**Supplementary Note: Stepwise redesign of a nanobody against a NusG-like N-terminal domain**

The site examined here posed a mixed chemical problem. Aromatic side chains lay exposed on a strand, a loop and a helix, and they offered a broad nonpolar surface. Acidic and hydroxyl-bearing residues and open backbone groups sat among them. A binder therefore had to cover the aromatic surface without leaving the polar groups unanswered. The target was the NusG-like N-terminal domain-containing protein from Roseburia intestinalis; the sequence used may be one domain of it. The binder was a nanobody, a single antibody domain that reads its target mainly through three loops, CDR1, CDR2 and CDR3. Structures and binding outcomes alike were calculated, and none was tested at the bench.

Target sequence: MEQSLVWYPVQSNEERAYIVKNKWQLKKFNRIFGCEAFIYPALYVNFFGEFTPVDIKSISSYEKLGYKIIKL

Starting binder sequence: QVQLQQSGGGLVQAGGSLRLSCAASGRTSSIAAVGWFRQAPGKEREFVGGIILVESKITYADSVRGRFTISRDDAKATVYLQMNSLKPEDTAVYYCATETSVLRGGGRVLTEIWGQGTQVTVSS

The two are predicted to dock like this:
């Protein structure tokens, strides 16, 4: 899936945050989204067109905001 | 829905200070982050700084680091941009924006909500 930075309303889309616990998951994340992320363990959340690593302990906070938590 | 009301701004001499406010109303509990952006005439909009509310993590663009400060007042649902040591290069329209997930159809979608903008003019 190519990563898009264009914001638009899409049907049935869910906000997603991605768990990256190790180097293997990091490689998969970078391949899927065309990124050069280097931080793990982390939860990756998109803010203003850029994936940002945040504390993996914050998963429940993002779930409460309505994000779907995705394990790679 | 979330609405953003900006205030502050105006004309100030170089070296002076201004504080911009970004007050949120509506579903403010759905806001994950607030960003400050600016756009000078004939230039592309640029990131100034932002706060990730869940993490209380603040990030600044290099051009304003050490001069600008972001803070929050949760009771007023307001984020501030304190601008010190202003330079003529800081002249721009300043915008606050949120990243929020909202319900549309059968799911949540990412949407950007922008404030109306405020002019900051720094004279030499």
């Amino acid at each position: 899936m190519e990563q898009s930075l264009v914001w638009y309303p899409v049907q049935s889309n869910e906000e997603r945050a991605y768990i990256v616990k190790n180097k293997w998951q990091l490689k998969k994340f970078n391949r899927i989204f065309g990124c050069e992320a280097f931080i793990y363990p982390a939860l990756y959340v998109n803010f203003f067109g850029e994936f940002t690593p945040v504390d993996i302990k914050s998963i429940s906070s993002y779930e409460k905001l309505g994000y779907k938590i995705i394990k790679l | 829905q979330v609405q953003l009301q900006q205030s502050g701004g105006g004309l100030v001499q170089a070296g002076g200070s201004l504080r911009l406010s970004c007050a949120a109303s509506g579903r403010t509990s759905s806001i994950a982050a607030v960003g400050w952006f600016r756009q000078a005439p004939g230039k592309e909009r640029e990131f100034v700084g932002g706060i990730i509310l869940v993490e209380s993590k603040i990030t600044y663009a290099d051009s304003v680091r050490g001069r600008f400060t972001i803070s929050r007042d949760d009771a007023k649902a307001t984020v501030y941009l304190q601008m010190n040591s202003l330079k003529p290069e800081d002249t721009a329209v300043y915008y606050c924006a949120t990243e929020t997930s909202v319900l549309r159809g059968g799911g949540r979608v990412l949407t950007e909500i922008w404030g109306q903008g405020t002019q900051v003019t720094v004279s030499s």

Residues were numbered sequentially along each chain, not by an antibody scheme. In the starting model, binder I52 (CDR2) covered target F47 and T52, and binder V54 lay against target S61 and Y62. Binder E55 hydrogen-bonded to target S58 and Y62. In CDR3, binder A97 and E99 met target F48, E99 also hydrogen-bonding to its backbone, while binder L110 rested on target E15. In each paragraph below, the mutant is compared with the parent, meaning the best design up to that point.

1. Here is the call for R104→W: binding was predicted to go down. R104 lay in CDR3 and had no steady contact with the target in the parent, so no known interaction was given up. With tryptophan there, the binder could not be placed reliably on the target. The contacts do not explain the loss; the bulk of an exposed aromatic ring may have been unwelcome in this loop. The parent was kept.

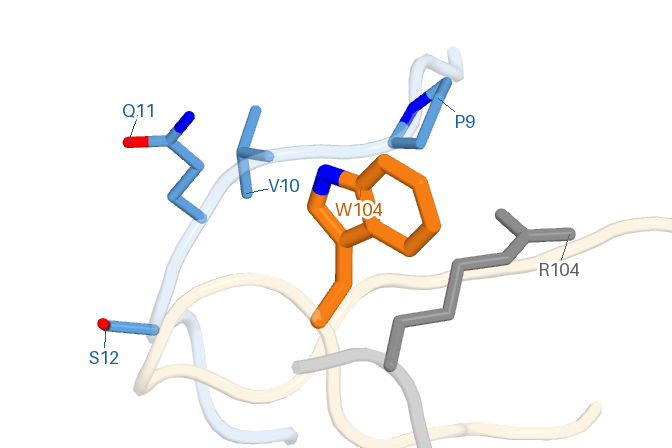
Close-up of R104→W near target P9, V10, Q11 and S12, with the old side chain in gray, the new one in orange and the target's residues in blue; the mutant is laid onto the parent's pose. Dashes in these pictures mark polar contacts in a single prediction; only those that persist from model to model count as bonds in the text.

2. For the A33→S + E55→D + R108→M variant, predicted affinity for the target relative to the parent rose plainly. S33 (CDR1) stayed against target F47, as A33 had. In CDR2, D55 kept the hydrogen bonds to target S58 and Y62 and the contact with target V54, and added packing on Y62 and a hydrogen bond to the backbone of target D55. In CDR3, R108 had only grazed target E15, L65 and G66, whereas M108 settled on G66. The pose also shifted, bringing binder F47 onto target F47 and binder I52 onto target Y62. The shorter acid may have suited this polar patch, but the three changes came together and their shares cannot be separated. This mutant became the parent.

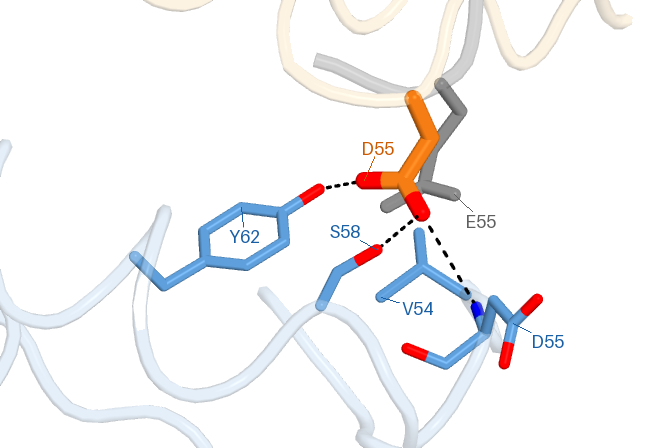
Close-up of E55→D with target V54, D55, S58 and Y62.

3. After I51→F + A97→T + G107→T, the binder likely bound far more loosely. In the parent, I51 (CDR2) had only a marginal contact with target F47, and G107 (CDR3) was similarly peripheral to target E14. A97 (CDR3) was the firm contact of the three, lying against target F48. None of the replacements had a trustworthy position in the model. Threonine is larger and more polar than alanine, which may have disturbed the contact with F48, though the blame cannot be assigned within the trio. The parent stood.

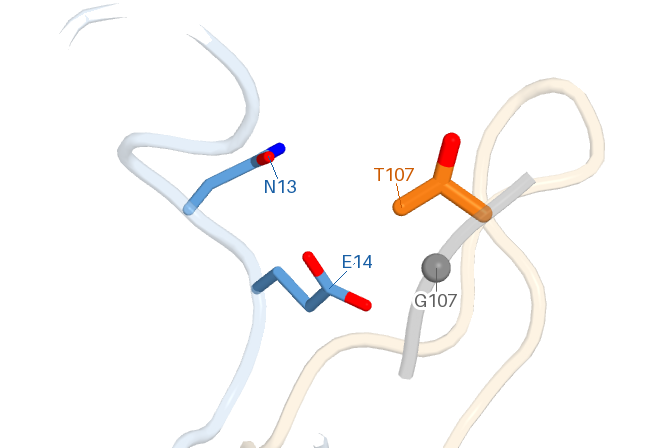
Close-up of G107→T with target N13 and E14, the mutant laid onto the parent's pose.

4. Applied to this binder, S101→R was predicted to be strongly detrimental to binding the target. S101 sat in CDR3 and, in the parent, only skimmed target L65. Arginine at this position left the model without a convincing arrangement of the two proteins. A long, charged side chain was probably a poor match for a neighborhood that included the nonpolar L65. The change was not carried forward.

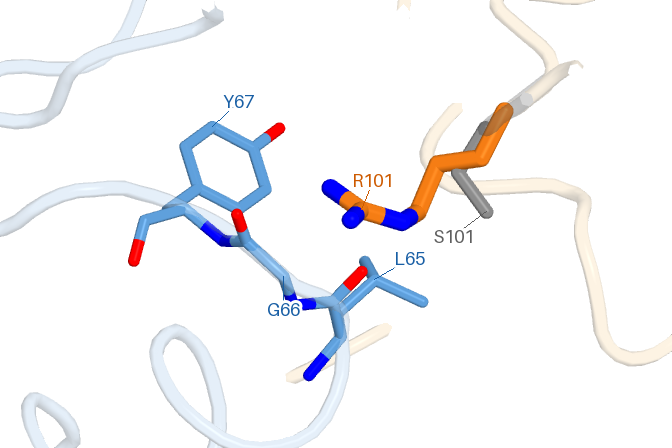
Close-up of S101→R with target L65, G66 and Y67, the mutant laid onto the parent's pose.

5. Entry for G35→R; relative to the parent, predicted binding deteriorated severely. G35, in CDR1, made slight contact with target F48. Glycine has no side chain, so arginine introduced both bulk and positive charge where there had been neither. The likely problem was room, since the predicted complex no longer held together with any certainty. The parent remained in place.

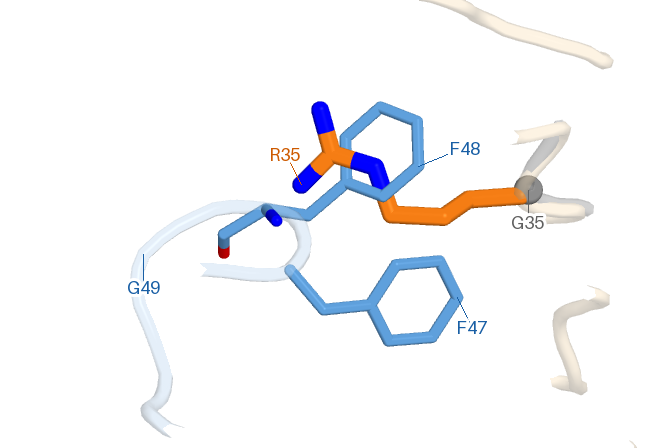
Close-up of G35→R with target F47, F48 and G49, the mutant laid onto the parent's pose.

6. Binding verdict, V34→T + G35→N + V109→S in the binder: predicted to be much worsened. V34 and G35 (CDR1) had lain at the margin of target F47 and F48, while V109 (CDR3) had packed against target N13. All three replacements were polar, and none could be positioned with assurance. Trading nonpolar surface for polar groups beside the two phenylalanines may have cost affinity, but the mutant does not show which change mattered most. The parent was retained.

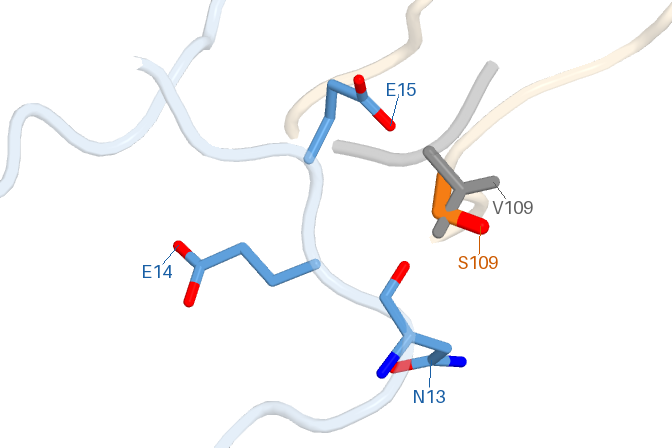
Close-up of V109→S with target N13, E14 and E15, the mutant laid onto the parent's pose.

7. Here is the call for K57→P: binding was predicted to fall steeply. K57, in CDR2, had used its side chain to hydrogen-bond to the backbone of target P53. Proline has no polar side-chain group and could not replace that bond. Its rigid ring may also have disturbed the loop, and the mutant gave no settled binding pose. The parent, with its lysine, went forward.

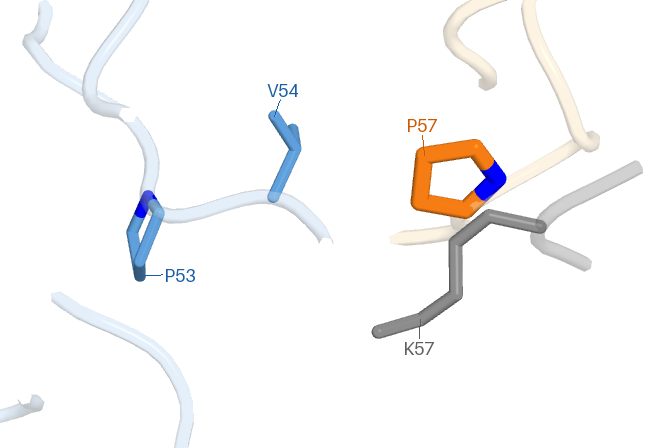
Close-up of K57→P with target P53 and V54.

8. For the D55→L + G107→I + V109→L variant, predicted affinity for the target relative to the parent fell heavily. Binder D55 had been the polar anchor of CDR2, hydrogen-bonding to target S58, Y62 and the backbone of target D55. Leucine could make none of those bonds. The CDR3 changes enlarged G107, which had brushed target E14, and V109, which had packed on target N13. Loss of the acid is a plausible main cause, though not an isolated one, and the modelled pose was unreliable throughout. The parent was unchanged.

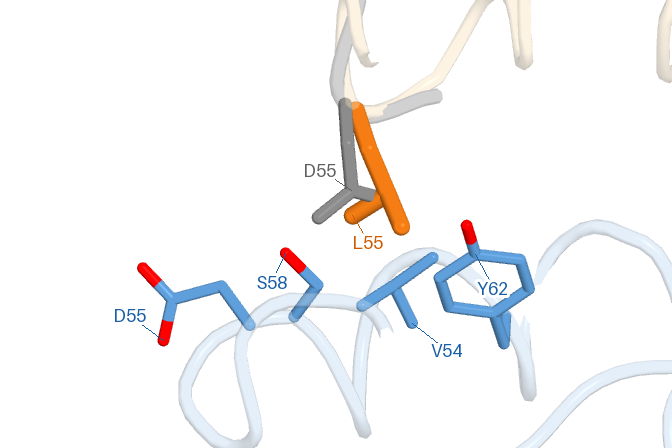
Close-up of D55→L with target V54, D55, S58 and Y62, the mutant laid onto the parent's pose.

9. After G50→W + D55→P + L110→I, the binder likely bound much more loosely. G50 (CDR2) had lain close to target F47 with little real contact, and L110 (CDR3) had covered target E15 and Y67. Binder D55 again carried the hydrogen bonds to target S58, Y62 and the backbone of D55. Proline could not supply them, and tryptophan put a large ring where glycine had been. Either could have been harmful; the mutant leaves the question open, as no clear interface was predicted. The parent was carried on.

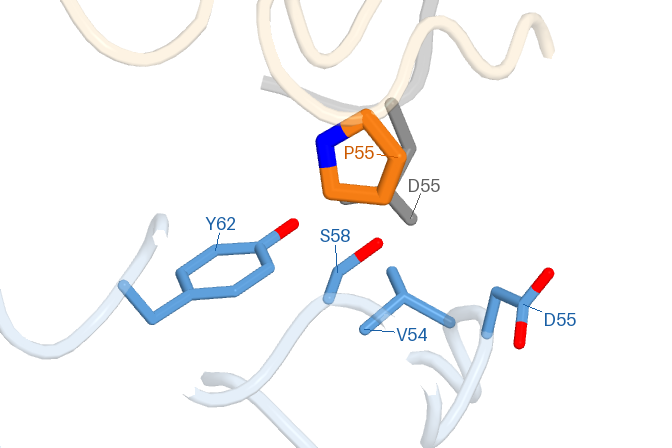
Close-up of D55→P with target V54, D55, S58 and Y62, the mutant laid onto the parent's pose.

10. Applied to this binder, V54→L was predicted to be severely detrimental to binding the target. V54, in CDR2, had packed against target S61 and Y62. Leucine is also nonpolar and only slightly larger, so polarity cannot account for the result. A tight fit around valine is the simplest inference, but with no dependable pose for the mutant it could not be checked. Valine stayed in the parent.

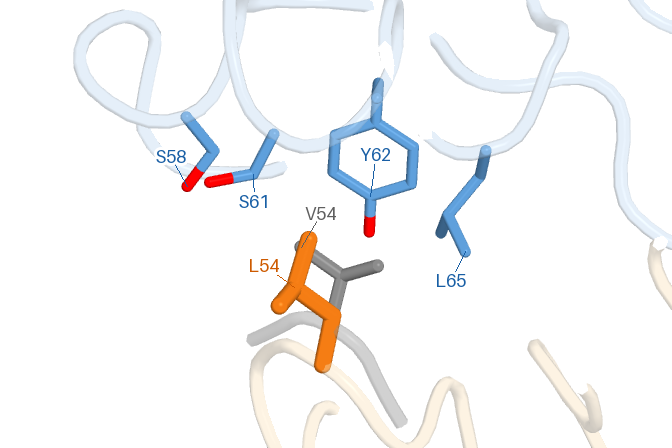
Close-up of V54→L with target S58, S61, Y62 and L65.

11. Entry for I52→R; relative to the parent, predicted binding deteriorated greatly. I52 sat at the center of the CDR2 contact, covering target F47, T52 and Y62. Arginine replaced that nonpolar surface with a charged chain, and the model lost its firm placement of the binder. Charge set among aromatic side chains, without a clear partner, was the probable cause. The parent kept its isoleucine.

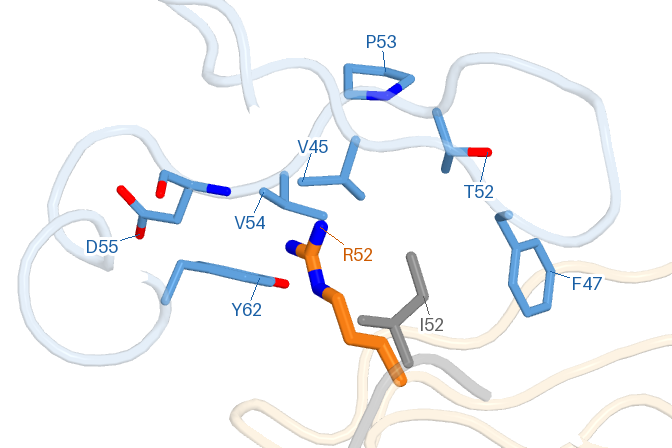
Close-up of I52→R with target V45, F47, T52, P53, V54, D55 and Y62, the mutant laid onto the parent's pose.

12. Binding verdict, E112→V in the binder: predicted to be plainly improved. E112, in CDR3, had packed on target F48, and V112 did the same. What changed was the character of the contact: a charged side chain gave way to a nonpolar one against an aromatic ring. That better match is a reasonable explanation, since no other contact was seen to change. The mutant became the parent.

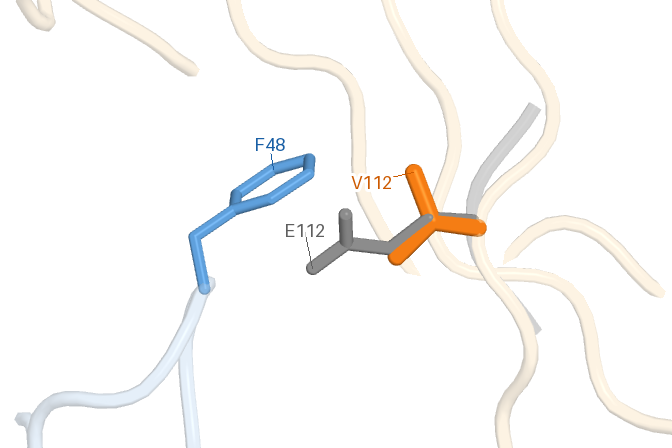
Close-up of E112→V with target F48.

13. Here is the call for S33→A: binding was predicted to drop by a large margin. This change restored the starting residue in CDR1. A33 still packed on target F47, as S33 had, and binder L110 even gained contact with target Y67. The listed contacts therefore do not explain the loss. The result does suggest that the serine hydroxyl was worth keeping in this later background. The parent kept S33.

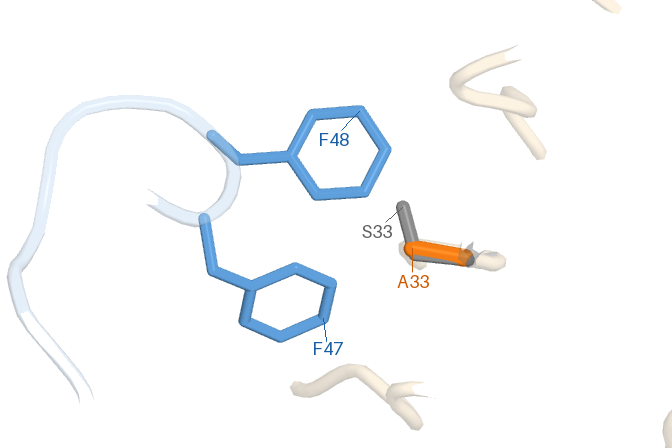
Close-up of S33→A with target F47 and F48, the old binder laid onto the new pose.

14. For the E99→Y variant, predicted affinity for the target relative to the parent fell far. In CDR3, E99 had packed on target F47 and F48 and hydrogen-bonded to the backbone of F48. Y99 kept the bond and the F48 contact but lost F47. The pose shifted: binder S101 met target L65, R104 hydrogen-bonded to target N13, and L110 reached Y67, while a backbone-to-backbone hydrogen bond between binder M108 and target E15 disappeared. The gains evidently did not compensate, perhaps because the larger ring displaced a well-fitted acid. The parent was not replaced.

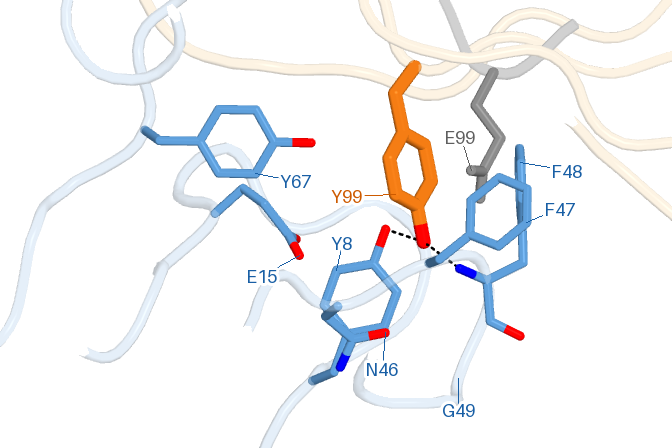
Close-up of E99→Y with target Y8, E15, N46, F47, F48, G49 and Y67.

15. After I51→P, the binder likely bound far more loosely. I51 (CDR2) had made only fleeting contact with target F47, so little direct interaction was at stake. Proline is rigid and lacks the backbone N–H of other residues, so the damage may have arisen within the binder itself. No credible pose was obtained to test that idea. The parent carried over as before.

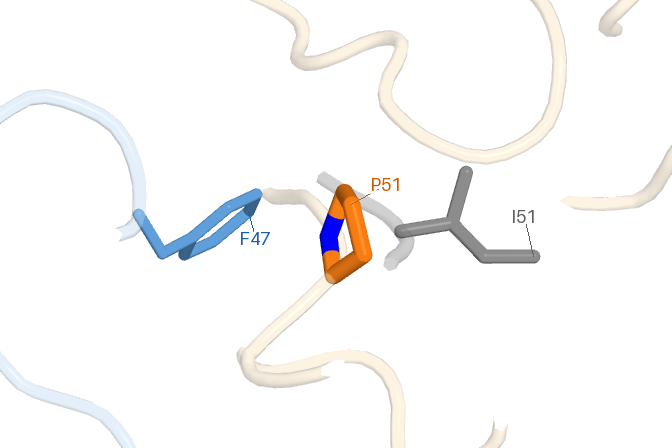
Close-up of I51→P with target F47, the mutant laid onto the parent's pose.

16. Applied to this binder, A97→K was predicted to be highly detrimental to binding the target. A97, in CDR3, had packed its small side chain on target F48. Lysine brought length and positive charge to that contact, and the predicted arrangement became uncertain. Size, charge or both may have been responsible. The parent retained alanine.

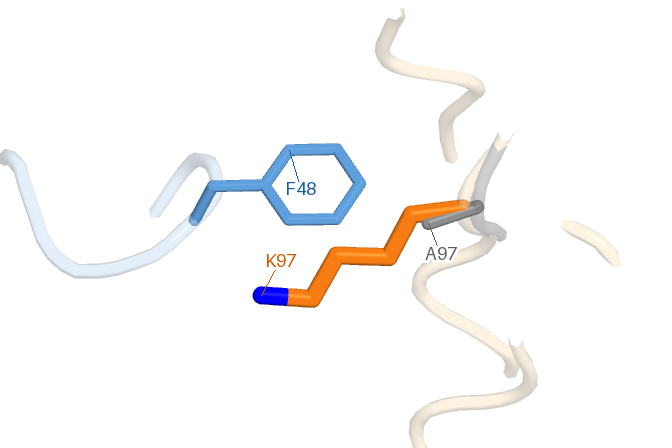
Close-up of A97→K with target F48, the mutant laid onto the parent's pose.

17. Entry for S101→F; relative to the parent, predicted binding clearly improved. S101 had hardly reached target L65 from CDR3. F101 packed on target E15, L65, G66 and Y67, turning a marginal position into a substantial contact. The backbone-to-backbone hydrogen bond between binder M108 and target E15 was lost, but the new nonpolar and aromatic contact probably outweighed it. The mutant became the parent.

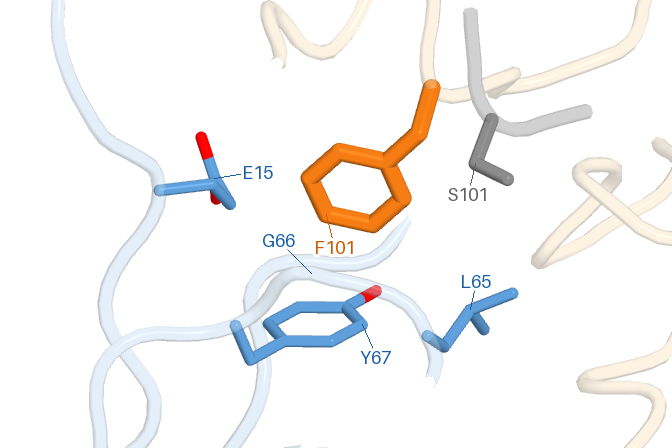
Close-up of S101→F with target E15, L65, G66 and Y67.

18. Binding verdict, L110→Y in the binder: predicted to be steady. L110 (CDR3) had packed on target E15. Y110 kept that contact, added packing on target V10, and hydrogen-bonded to target Y67 and, backbone to backbone, to target S12. Elsewhere, binder D55 came close to target D55, setting two like charges near each other. That repulsion may have offset the gains. With no predicted advantage, the change was not adopted.

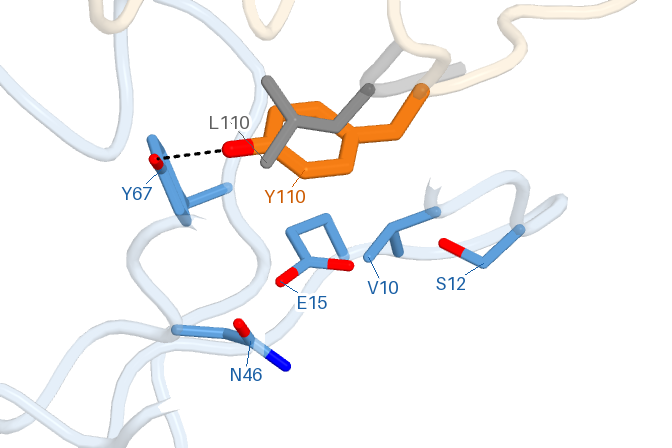
Close-up of L110→Y with target V10, S12, E15, N46 and Y67.

The best design overall was therefore the mutant from paragraph 17, which carried A33→S, E55→D, S101→F, R108→M and E112→V. It was predicted to bind far better than the starting binder, through a confidently modelled interface.

Final binder sequence: QVQLQQSGGGLVQAGGSLRLSCAASGRTSSIASVGWFRQAPGKEREFVGGIILVDSKITYADSVRGRFTISRDDAKATVYLQMNSLKPEDTAVYYCATETFVLRGGGMVLTVIWGQGTQVTVSS

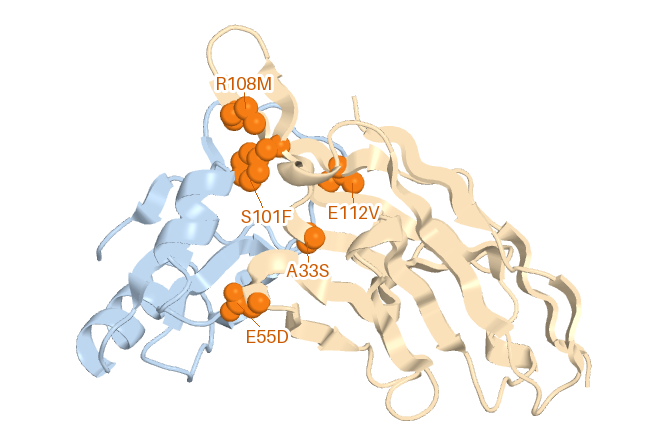
The whole final complex, with the target in pale blue, the binder in pale orange and the side chains that differ from the start shown as orange spheres.

What this target wants from a binder, as far as the predictions go, is nonpolar cover over its aromatic residues and a few well-placed polar contacts at the edge. In CDR2, the predictions favored isoleucine at 52, against target F47, T52 and Y62, and valine at 54, against Y62; arginine and even leucine, respectively, were costly. Position 55 favored a short acid able to hydrogen-bond to target S58 and Y62. Aspartate arrived in a successful group, and leucine and proline failed in groups, so its own contribution remains unproven. Lysine at 57 was favored for its bond to the backbone of target P53.

In CDR3, small alanine at 97 and glutamate at 99 suited target F48, whereas lysine at 97 and tyrosine at 99 did not. Position 101 rewarded a large aromatic side chain over target L65 and Y67 and penalized a charged one. Valine was preferred to glutamate at 112. Position 110 accepted leucine or tyrosine about equally. Methionine at 108 came in with other changes and was never judged alone.

In CDR1, serine was favored over alanine at 33, for reasons the contacts do not show, and arginine at glycine 35 was harmful. The predictions also advise against proline at 51 and tryptophan at 104, even though neither original residue made a firm contact. A weak contact was thus no guarantee that a position could be changed freely: 101 gained from the right side chain, while 35 and 51 gained from none that was tried.